The target was a glutaredoxin-like protein from Actinomycetes.

Target sequence: MADSQASTSPQSSDRQAIEVYWRPGCPFCRRLMRALRGSGLTLREVNIWEDAEAAARVRSVADGNETVPTVFIGDRALVNPSSRQVFAAIGHQPPPRLWDRLRGR

Starting binder sequence: DRLVFRSSNGVTMVIDWVDGNIIIRITGKSETVITIPKSAAERARRRGVNVDERVEDLAFEVMEDVENGEMSEAEVVEAFRVLREVIEEVQ

A model of the two together, with the target as the first chain:
């Protein structure tokens, strides 16, 4: 029952857990989380305003600033990334862009 | 409410939500103002269209393309004209 090759892969979605550190009132955060959720990704969304340890974690990777959004993918930290940068970092195909759909009308 | 986007190549977009209107100002070599009127926005929202998310999503997408040299000022203007038309056509 310990055959991990058949039941769990290092590249499974559980192994690519994506953590988005955000705060209320941040439009970059809102847009990023919407884009990532729209692609079917499961996110752990962490409100740094409500979690002092989370705020400290962001400061540890953002030169002492509470820069949001900050995305963690395993050991990698992406400070203020675009959704395009996040998709590239995880090797995921981004969803069709809104403008591409609008042009097709 | 206001969003501001500035590209390194001189294109700026400012989006204001004013009195129920959504006003998109695109400035570069020229200035273009595209307004989604309150009546159209409210009607679309009543029909379940998330107008505000669509405006935001388009702005973030096209301004990233502008920054990367993949989209011109004129194409950004066209994108928002089309979005306004789609919103205005919601039944």
């Amino acid at each position: 029952m310990a055959d991990s090759q058949a039941s769990t892969s290092p590249q499974s979605s559980d192994r690519q857990a994506i953590e988005v550190y955000w705060r209320p009132g941040c439009p970059f955060c809102r847009r990023l989380m919407r884009a990532l959720r729209g692609s079917g990704l499961t996110l752990r969304e962490v409100n740094i305003w409500e979690d002092a340890e989370a705020a400290a974690r962001v400061r540890s990777v953002a030169d002492g600033n509470e820069t949001v959004p900050t995305v963690f993918i395993g050991d990698r930290a992406l400070v203020n990334p675009s959704s395009r940068q996040v998709f590239a970092a995880i090797g995921h195909q981004p969803p069709p862009r809104l403008w591409d759909r609008l042009r097709g009308r | 409410d206001r969003l501001v986007f500035r590209s390194s190549n001189g294109v700026t977009m400012v989006i204001d939500w004013v009195d129920g209107n959504i006003i998109i100002r695109i400035t570069g070599k020229s200035e273009t103002v595209i307004t989604i009127p309150k009546s159209a926005a409210e009607r679309a929202r009543r029909r379940g269209v998330n107008v505000d998310e669509r405006v935001e999503d388009l702005a973030f997408e096209v301004m990233e393309d502008v920054e990367n040299g993949e989209m011109s000022e004129a194409e950004v203007v066209e994108a928002f004209r089309v979005l306004r038309e789609v919103i205005e056509e919601v039944q």

All structures and effects on binding described here came from computational prediction, not laboratory measurement.

The first mutant changed the binder's alanine 79 to lysine and glutamate 85 to glutamine, both in helix 3. Ala79 had rested against the target's Trp99, and Glu85 had formed a salt bridge with its Arg105. Predicted binding was far weaker, so the starting design remained the current lead. The mutant could not be placed reliably on the target. A long, charged lysine may have fitted poorly beside the tryptophan ring, though its effect could not be separated from the glutamine's.

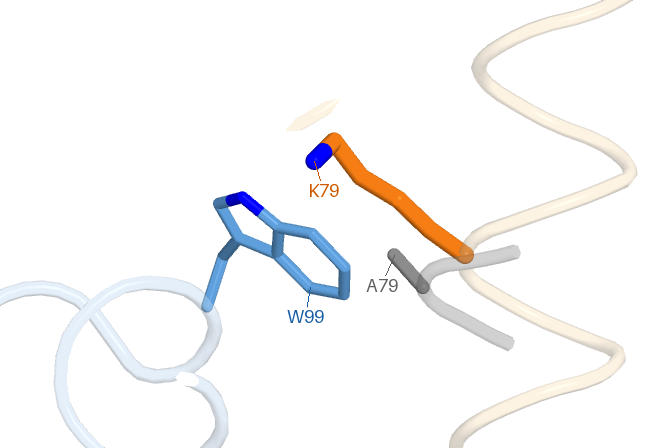
Alanine 79 to lysine beside the target's Trp99, with the old side chain in gray, the new one in orange and the target in blue. Each close-up shows one of several predicted models, with close polar atoms joined by dashes; the discussion ignores those that don't recur across predictions.

Next came glutamate 56 to arginine in helix 2 and leucine 83 to phenylalanine in helix 3. Glu56 had paired with the target's Arg30 and Arg34, while Leu83 had touched its Leu102. The pair was predicted to destabilize the complex severely and was dropped. No dependable binding geometry emerged. An arginine facing other arginines would probably be repelled, and the larger ring may have added crowding.

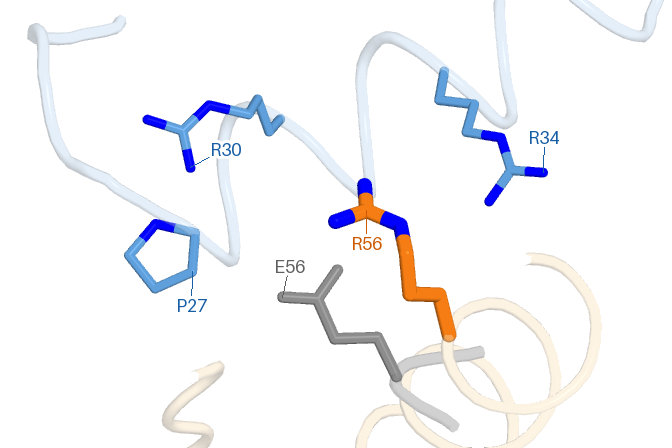
Glutamate 56 to arginine, with the target's Pro27, Arg30 and Arg34.

Arginine 54 to asparagine was combined with phenylalanine 60 to glutamate. These helix 2 residues had lain against the target, Arg54 on Leu98 and Phe60 on Phe28 and Arg31. The modelled interface deteriorated sharply, and neither replacement was kept. Asn54 still reached Leu98, and Glu60 made a salt bridge with Arg31, touched Ser82 and hydrogen-bonded to the Ser83 backbone. The binder's Phe5 picked up Phe28, but its Glu53 lost a salt bridge to the target's Arg34, as did its Asp65 and Glu70 to Arg84. The new polar contacts apparently did not repay these losses and the missing aromatic ring.

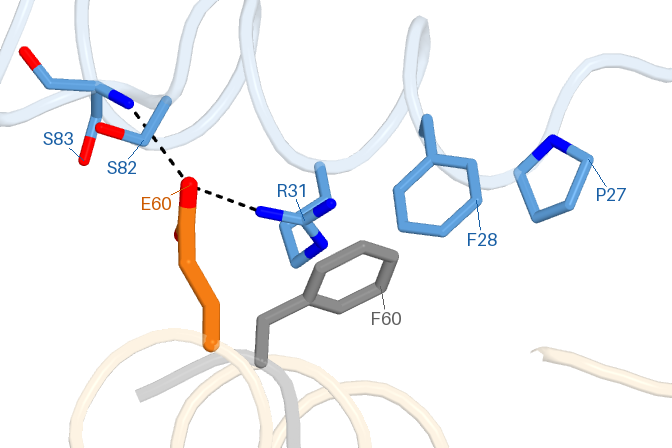
Phenylalanine 60 to glutamate, with the target's Phe28, Arg31, Ser82 and Ser83.

Another helix 2 mutant carried glutamate 53 to aspartate and leucine 58 to proline. Glu53 had lain along the target's Arg34 and paired with its charge, and Leu58 had nestled against its Trp99 and Leu102. By the score this mutant was far inferior, and it was set aside. Its position on the target was uncertain. Proline was the likelier cause, since it lacks the backbone amide hydrogen that a helix needs.

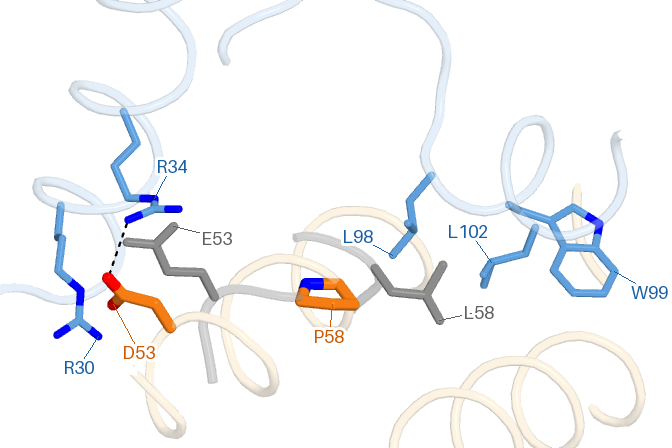
Leucine 58 to proline and glutamate 53 to aspartate, with the target's Arg34, Trp99 and Leu102.

Glutamate 53 to tryptophan and alanine 79 to leucine enlarged the binder residues that met the target's Arg34 and Trp99, respectively. They were predicted to weaken binding greatly and went no further. The model found no convincing arrangement for the complex. As with lysine, there may have been too little room at position 79, although the bulky tryptophan could also have been responsible.

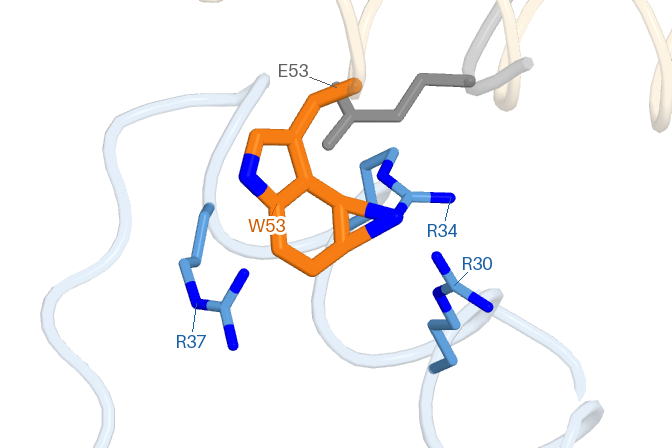
Glutamate 53 to tryptophan, with the target's Arg30, Arg34 and Arg37.

The following mutant changed arginine 54 to phenylalanine and, in helix 3, valine 86 to tyrosine. Arg54 had contacted the target's Leu98, and Val86 its Leu102 and Arg105. Predicted binding was essentially unchanged, and the current lead stayed as it was. Phe54 kept Leu98 and Tyr86 kept Leu102, but Tyr86 no longer met Arg105 and the binder's Leu58 lost Leu102. The rings seemed to redistribute the packing without adding to it.

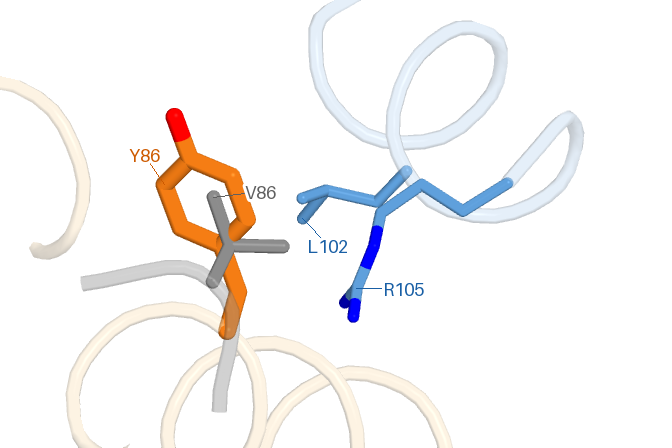
Valine 86 to tyrosine, with the target's Leu102 and Arg105.

In the binder's sheet, leucine 3 to isoleucine on strand 1 was paired with glutamate 31 to asparagine on strand 4. Leu3 had touched the target's Pro27, whereas Glu31 had no persistent partner on the target. The modelled interface improved, and this mutant became the current lead, carrying both replacements forward. Ile3 still met Pro27, Asn31 made no steady contact, and the binder's Val82 lost the target's Leu102. The contacts did not explain the gain, though beta-branched isoleucine generally suits a strand and may have steadied it.

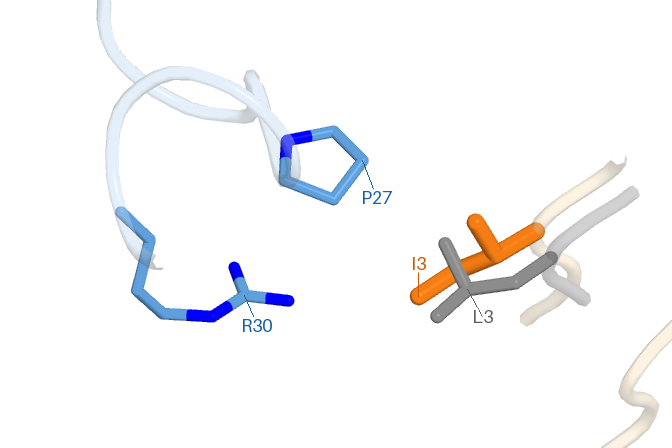
Leucine 3 to isoleucine, with the target's Pro27 and Arg30.

Aspartate 57 to threonine and phenylalanine 60 to asparagine were then made in helix 2. Asp57 had leaned on the target's Arg31 and formed salt bridges with it and Arg34, while Phe60 had covered its Phe28 and Arg31. Predicted binding was much weaker than for the current lead, which was retained. The mutant had no well-defined placement, plausibly because a complementary charge and a broad nonpolar surface had been removed together.

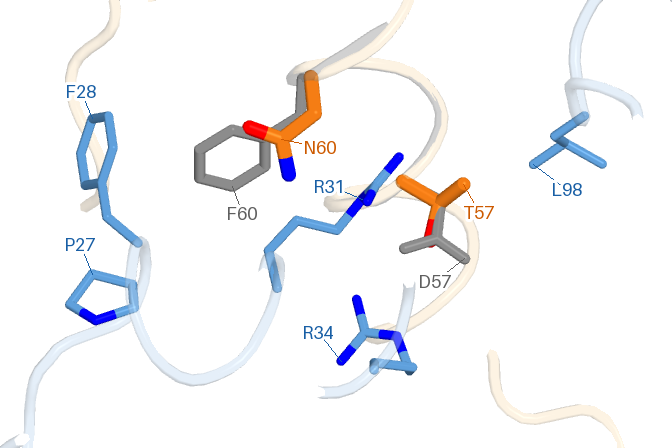
Aspartate 57 to threonine and phenylalanine 60 to asparagine, laid onto the earlier design's pose, with the target's Phe28, Arg31 and Arg34.

Aspartate 57 to glutamate lengthened the acid facing the target's Arg31 and Arg34, and glutamate 85 to arginine reversed the charge paired with its Arg105. This combination was predicted to destabilize the complex markedly and was discarded. Glu57 touched the target's Leu98 instead of the arginines, and Arg85 found no steady partner. The binder's Ile3 also lost Pro27, its Glu61 the salt bridge to Arg31, and its Val86 the contact with Arg105. The longer acid may have been out of register, while Arg85 may have repelled Arg105.

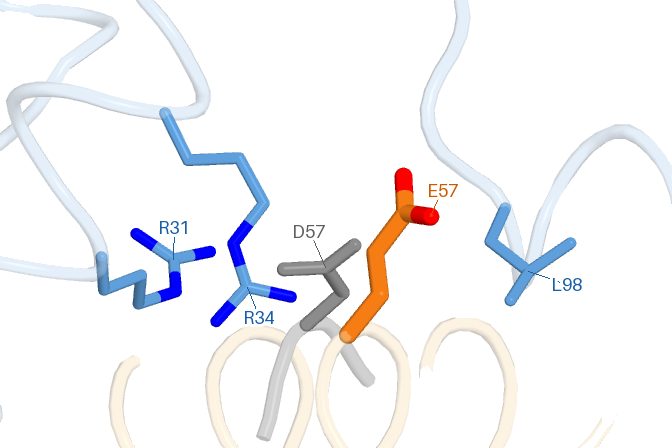
Aspartate 57 to glutamate, with the target's Arg31, Arg34 and Leu98.

The next replacements were isoleucine 3 to proline and, in a loop, glutamate 70 to lysine. Ile3 had sat against the target's Pro27, and Glu70 had paired with its Arg84. The mutant proved far inferior by the score and was not kept. Pro3 still touched Pro27, but Lys70 had no lasting contact. The binder's Glu64 and Asp65 lost their salt bridges to Arg84, and its Asp57 stopped leaning on Arg31. Lysine probably upset the acidic cluster around Arg84, and proline may have distorted the strand.

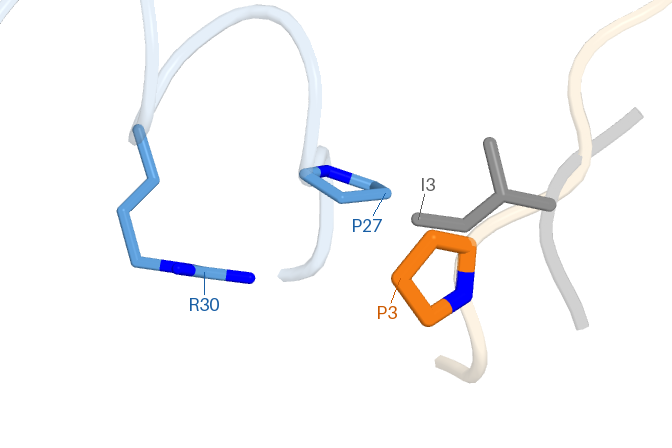
Isoleucine 3 to proline, with the target's Pro27 and Arg30.

Aspartate 57 to glutamate returned alongside phenylalanine 60 to leucine. Between them, the old residues had engaged the target's Phe28, Arg31 and Arg34. The modelled interface deteriorated badly, leaving the current lead in place. No trustworthy complex was obtained. Although charge and hydrophobicity were conserved, this patch may have needed the exact reach of aspartate, the flat face of phenylalanine, or both.

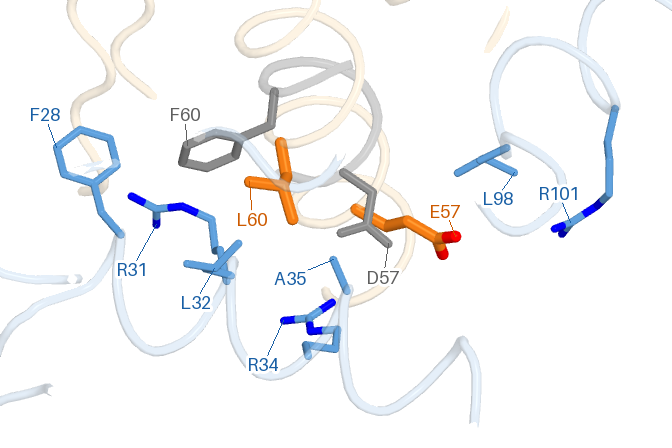
Aspartate 57 to glutamate and phenylalanine 60 to leucine, with the target's Phe28, Arg31, Arg34 and Leu98.

Isoleucine 3 to phenylalanine was tried with methionine 71 to leucine. Ile3 had met the target's Pro27, and Met71, in a loop, its Trp99. Together they were predicted to weaken binding substantially, and both were dropped. Each new side chain kept its predecessor's partner, and the binder's Val62 additionally reached Trp99, so the contacts offered no clear explanation.

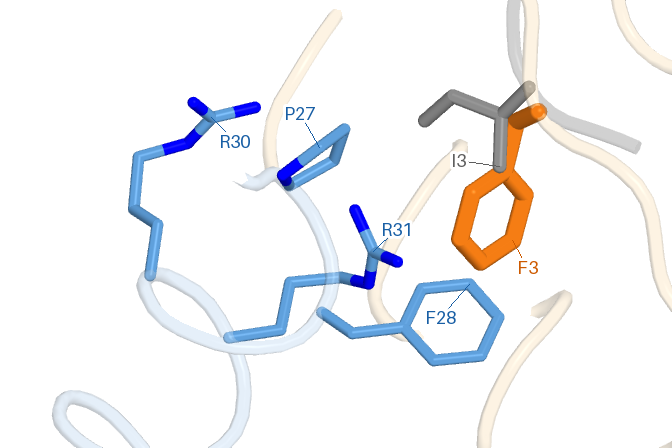
Isoleucine 3 to phenylalanine, with the target's Pro27, Phe28, Arg30 and Arg31.

Further along helix 2 came aspartate 65 to arginine and asparagine 68 to glutamine. Asp65 had formed salt bridges with the target's Arg84 and Arg97, whereas Asn68 had only grazed Arg84. Predicted binding was far weaker, and the current lead stood. The binder could not be positioned with confidence. Placing a positive charge among those arginines seemed the more likely cause.

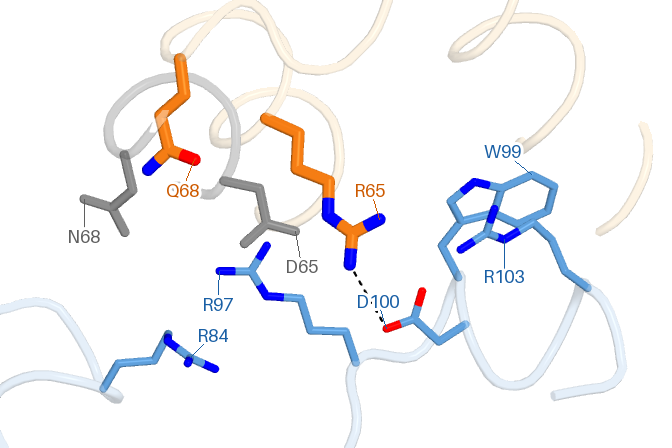
Aspartate 65 to arginine and asparagine 68 to glutamine, with the target's Arg84, Arg97 and Trp99.

Another mutant joined isoleucine 3 to glutamate with aspartate 57 to glutamate, altering the residues that contacted the target's Pro27 and its Arg31 and Arg34, respectively. It was greatly inferior by the score and was abandoned. How it would sit on the target remained unresolved. A carboxylate is a poor partner for a proline ring, and Glu57 had now accompanied a large decline in every pairing, although it was never tested alone.

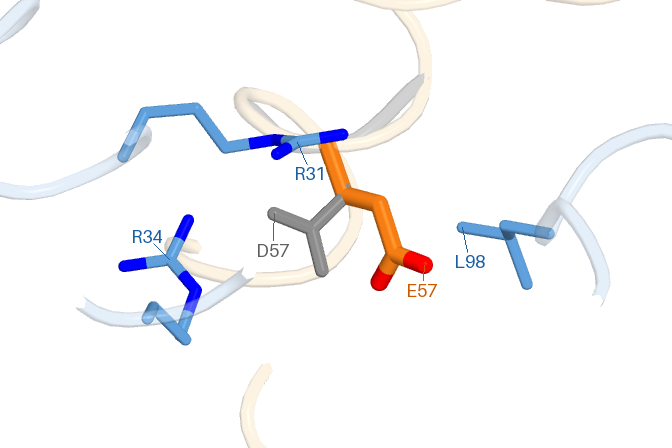
Aspartate 57 to glutamate, laid onto the earlier design's pose, with the target's Arg31, Arg34 and Leu98.

Glutamate 53 to tyrosine was combined with glutamate 85 to aspartate. The old glutamates had made salt bridges with the target's Arg34 and Arg105, respectively. The pair was predicted to stabilize the complex, and the mutant became the current lead, keeping Ile3 and Asn31 as well. Tyr53 lay against Arg34, Asp85 had no steady target contact, and the binder's Glu64 gained packing against the target's Ser82. At the target's Arg31, Asp57 lost its packing but kept its salt bridge, while Glu61 lost its salt bridge. A tyrosine ring can interact favorably with arginine, which may have helped, but neither replacement was isolated. The earlier tryptophan may have been too large or been masked by Leu79.

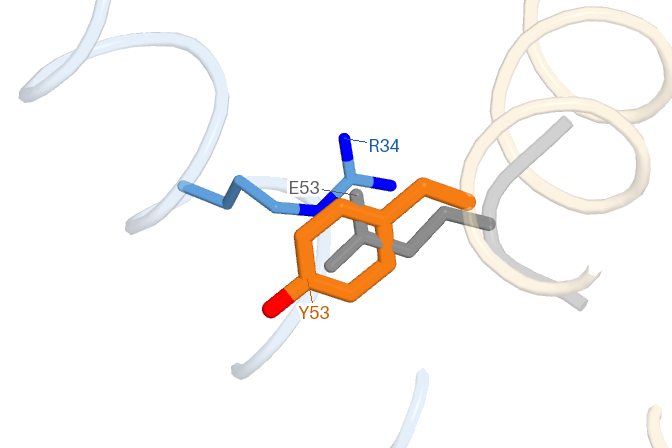
Glutamate 53 to tyrosine, with the target's Arg34.

Glutamate 64 to asparagine and aspartate 65 to glutamate followed in helix 2. Glu64 had contacted the target's Ser82 and Arg84, hydrogen-bonding to the former and pairing with the latter, and Asp65 had bridged to its Arg84 and Arg97. The modelled interface deteriorated steeply, and the replacements were rejected. No reliable docking arrangement remained. Shortening and neutralizing one side chain while lengthening its neighbor probably disrupted a network that depended on reach as well as charge.

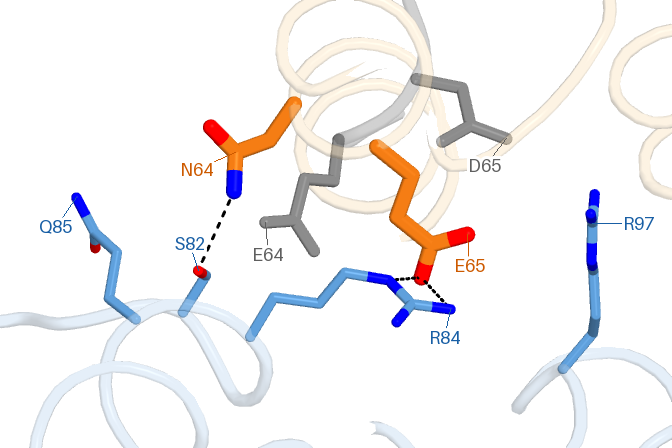
Glutamate 64 to asparagine and aspartate 65 to glutamate, with the target's Ser82, Arg84 and Arg97.

Aspartate 57 to serine was then paired with phenylalanine 60 to leucine. Asp57 had held the target's Arg31 and Arg34 through salt bridges, next to Phe60 on its Phe28 and Arg31. This mutant was predicted to weaken binding severely and was not pursued. Its placement was uncertain. Serine could not supply the charge, and leucine presumably covered the patch less well than the ring.

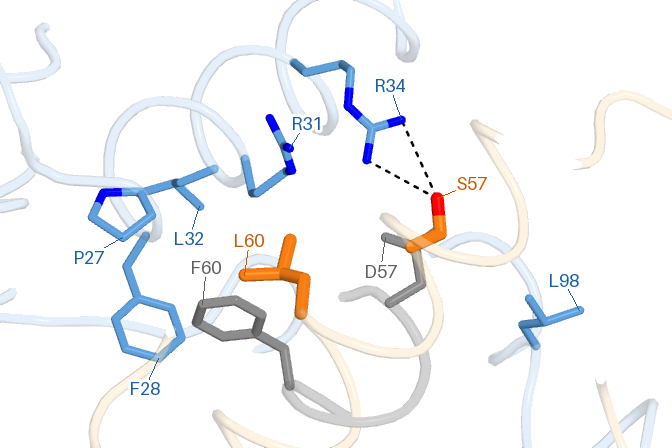
Phenylalanine 60 to leucine and aspartate 57 to serine, with the target's Phe28, Arg31 and Arg34.

Leucine 58 to valine came with glutamate 61 to arginine, both in helix 2. Leu58 had fitted against the target's Trp99 and Leu102, while Glu61 had touched its Arg97 and Leu98 and hydrogen-bonded to the backbone of Leu98 and Trp99. Predicted binding was very much weaker, so the current lead was unchanged. The model settled on no credible complex. Arginine cannot accept hydrogen bonds from backbone amides as a carboxylate can, and the shorter valine may have left a gap.

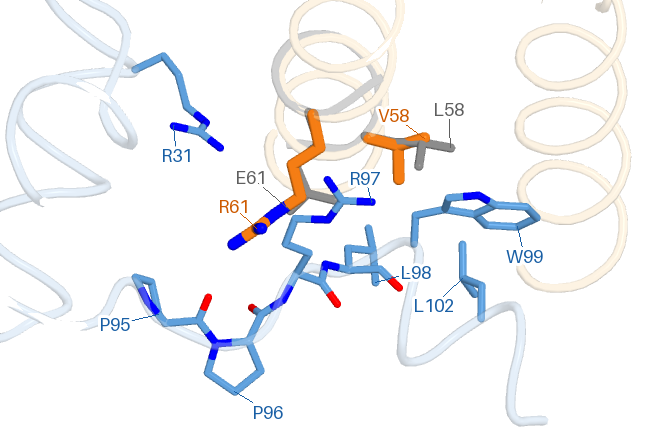
Glutamate 61 to arginine and leucine 58 to valine, laid onto the earlier design's pose, with the target's Arg97, Leu98, Trp99 and Leu102.

Isoleucine 3 to leucine restored the starting residue beside the target's Pro27, while arginine 54 to methionine changed the one touching its Leu98. The mutant was inferior by the score and was not adopted. Both contacts persisted, but the binder's Glu64 lost its packing against the target's Ser82. The result was consistent with a preference for isoleucine at position 3, though the methionine could equally have been responsible.

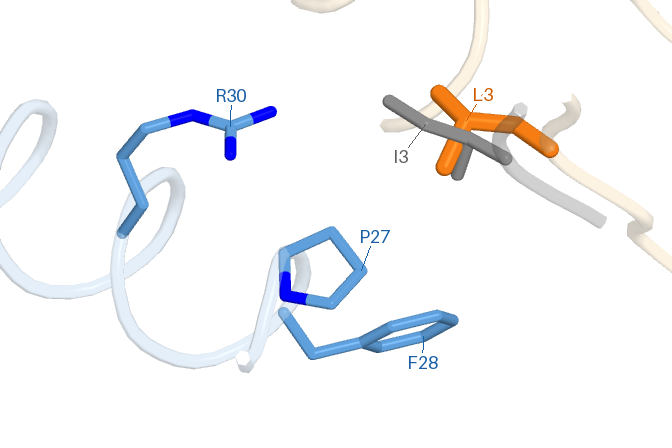
Isoleucine 3 to leucine, with the target's Pro27, Phe28 and Arg30.

The best design overall therefore carried leucine 3 to isoleucine, glutamate 31 to asparagine, glutamate 53 to tyrosine and glutamate 85 to aspartate. It was far superior to the starting design by the score, and its interface was predicted with confidence.

Final binder sequence: DRIVFRSSNGVTMVIDWVDGNIIIRITGKSNTVITIPKSAAERARRRGVNVDYRVEDLAFEVMEDVENGEMSEAEVVEAFRVLRDVIEEVQ

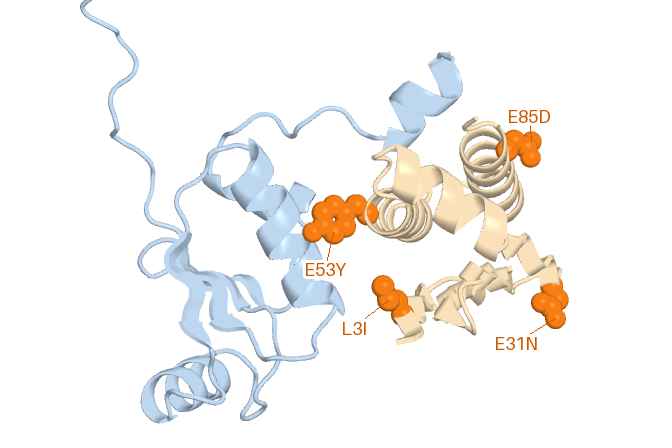
The whole final complex, with the target in pale blue, the binder in pale orange and the side chains that differ from the start as orange spheres.

Because replacements always came in pairs, the preferences at single positions remained inferences. The predictions favored a binder that met this arginine-rich target with well-placed acids, mainly along helix 2: Glu56 for the target's Arg30 and Arg34, a short Asp57 for Arg31 and Arg34, Glu64 and Glu70 for Arg84, and Asp65 for Arg84 and Arg97. The binder's Glu61 secured the backbone of the target's Leu98 and Trp99.

Among these charges, the predictions favored closely fitted packing. The binder's Phe60 and Phe5 met the target's Phe28, Ile3 met Pro27, and Tyr53 lay against Arg34. Its Leu58, Met71, small Ala79, Val82 and Leu83 gathered around the target's Trp99 and Leu102. Positions 54 and 86 tolerated aromatic rings together, and the salt bridge from position 85 was dispensable. The changes to avoid, on these predictions, were new positive charges facing the arginines, proline in the helix or strand, extra bulk at position 79, loss of the ring at position 60, and altered length or charge in the acids at positions 57, 64 and 65.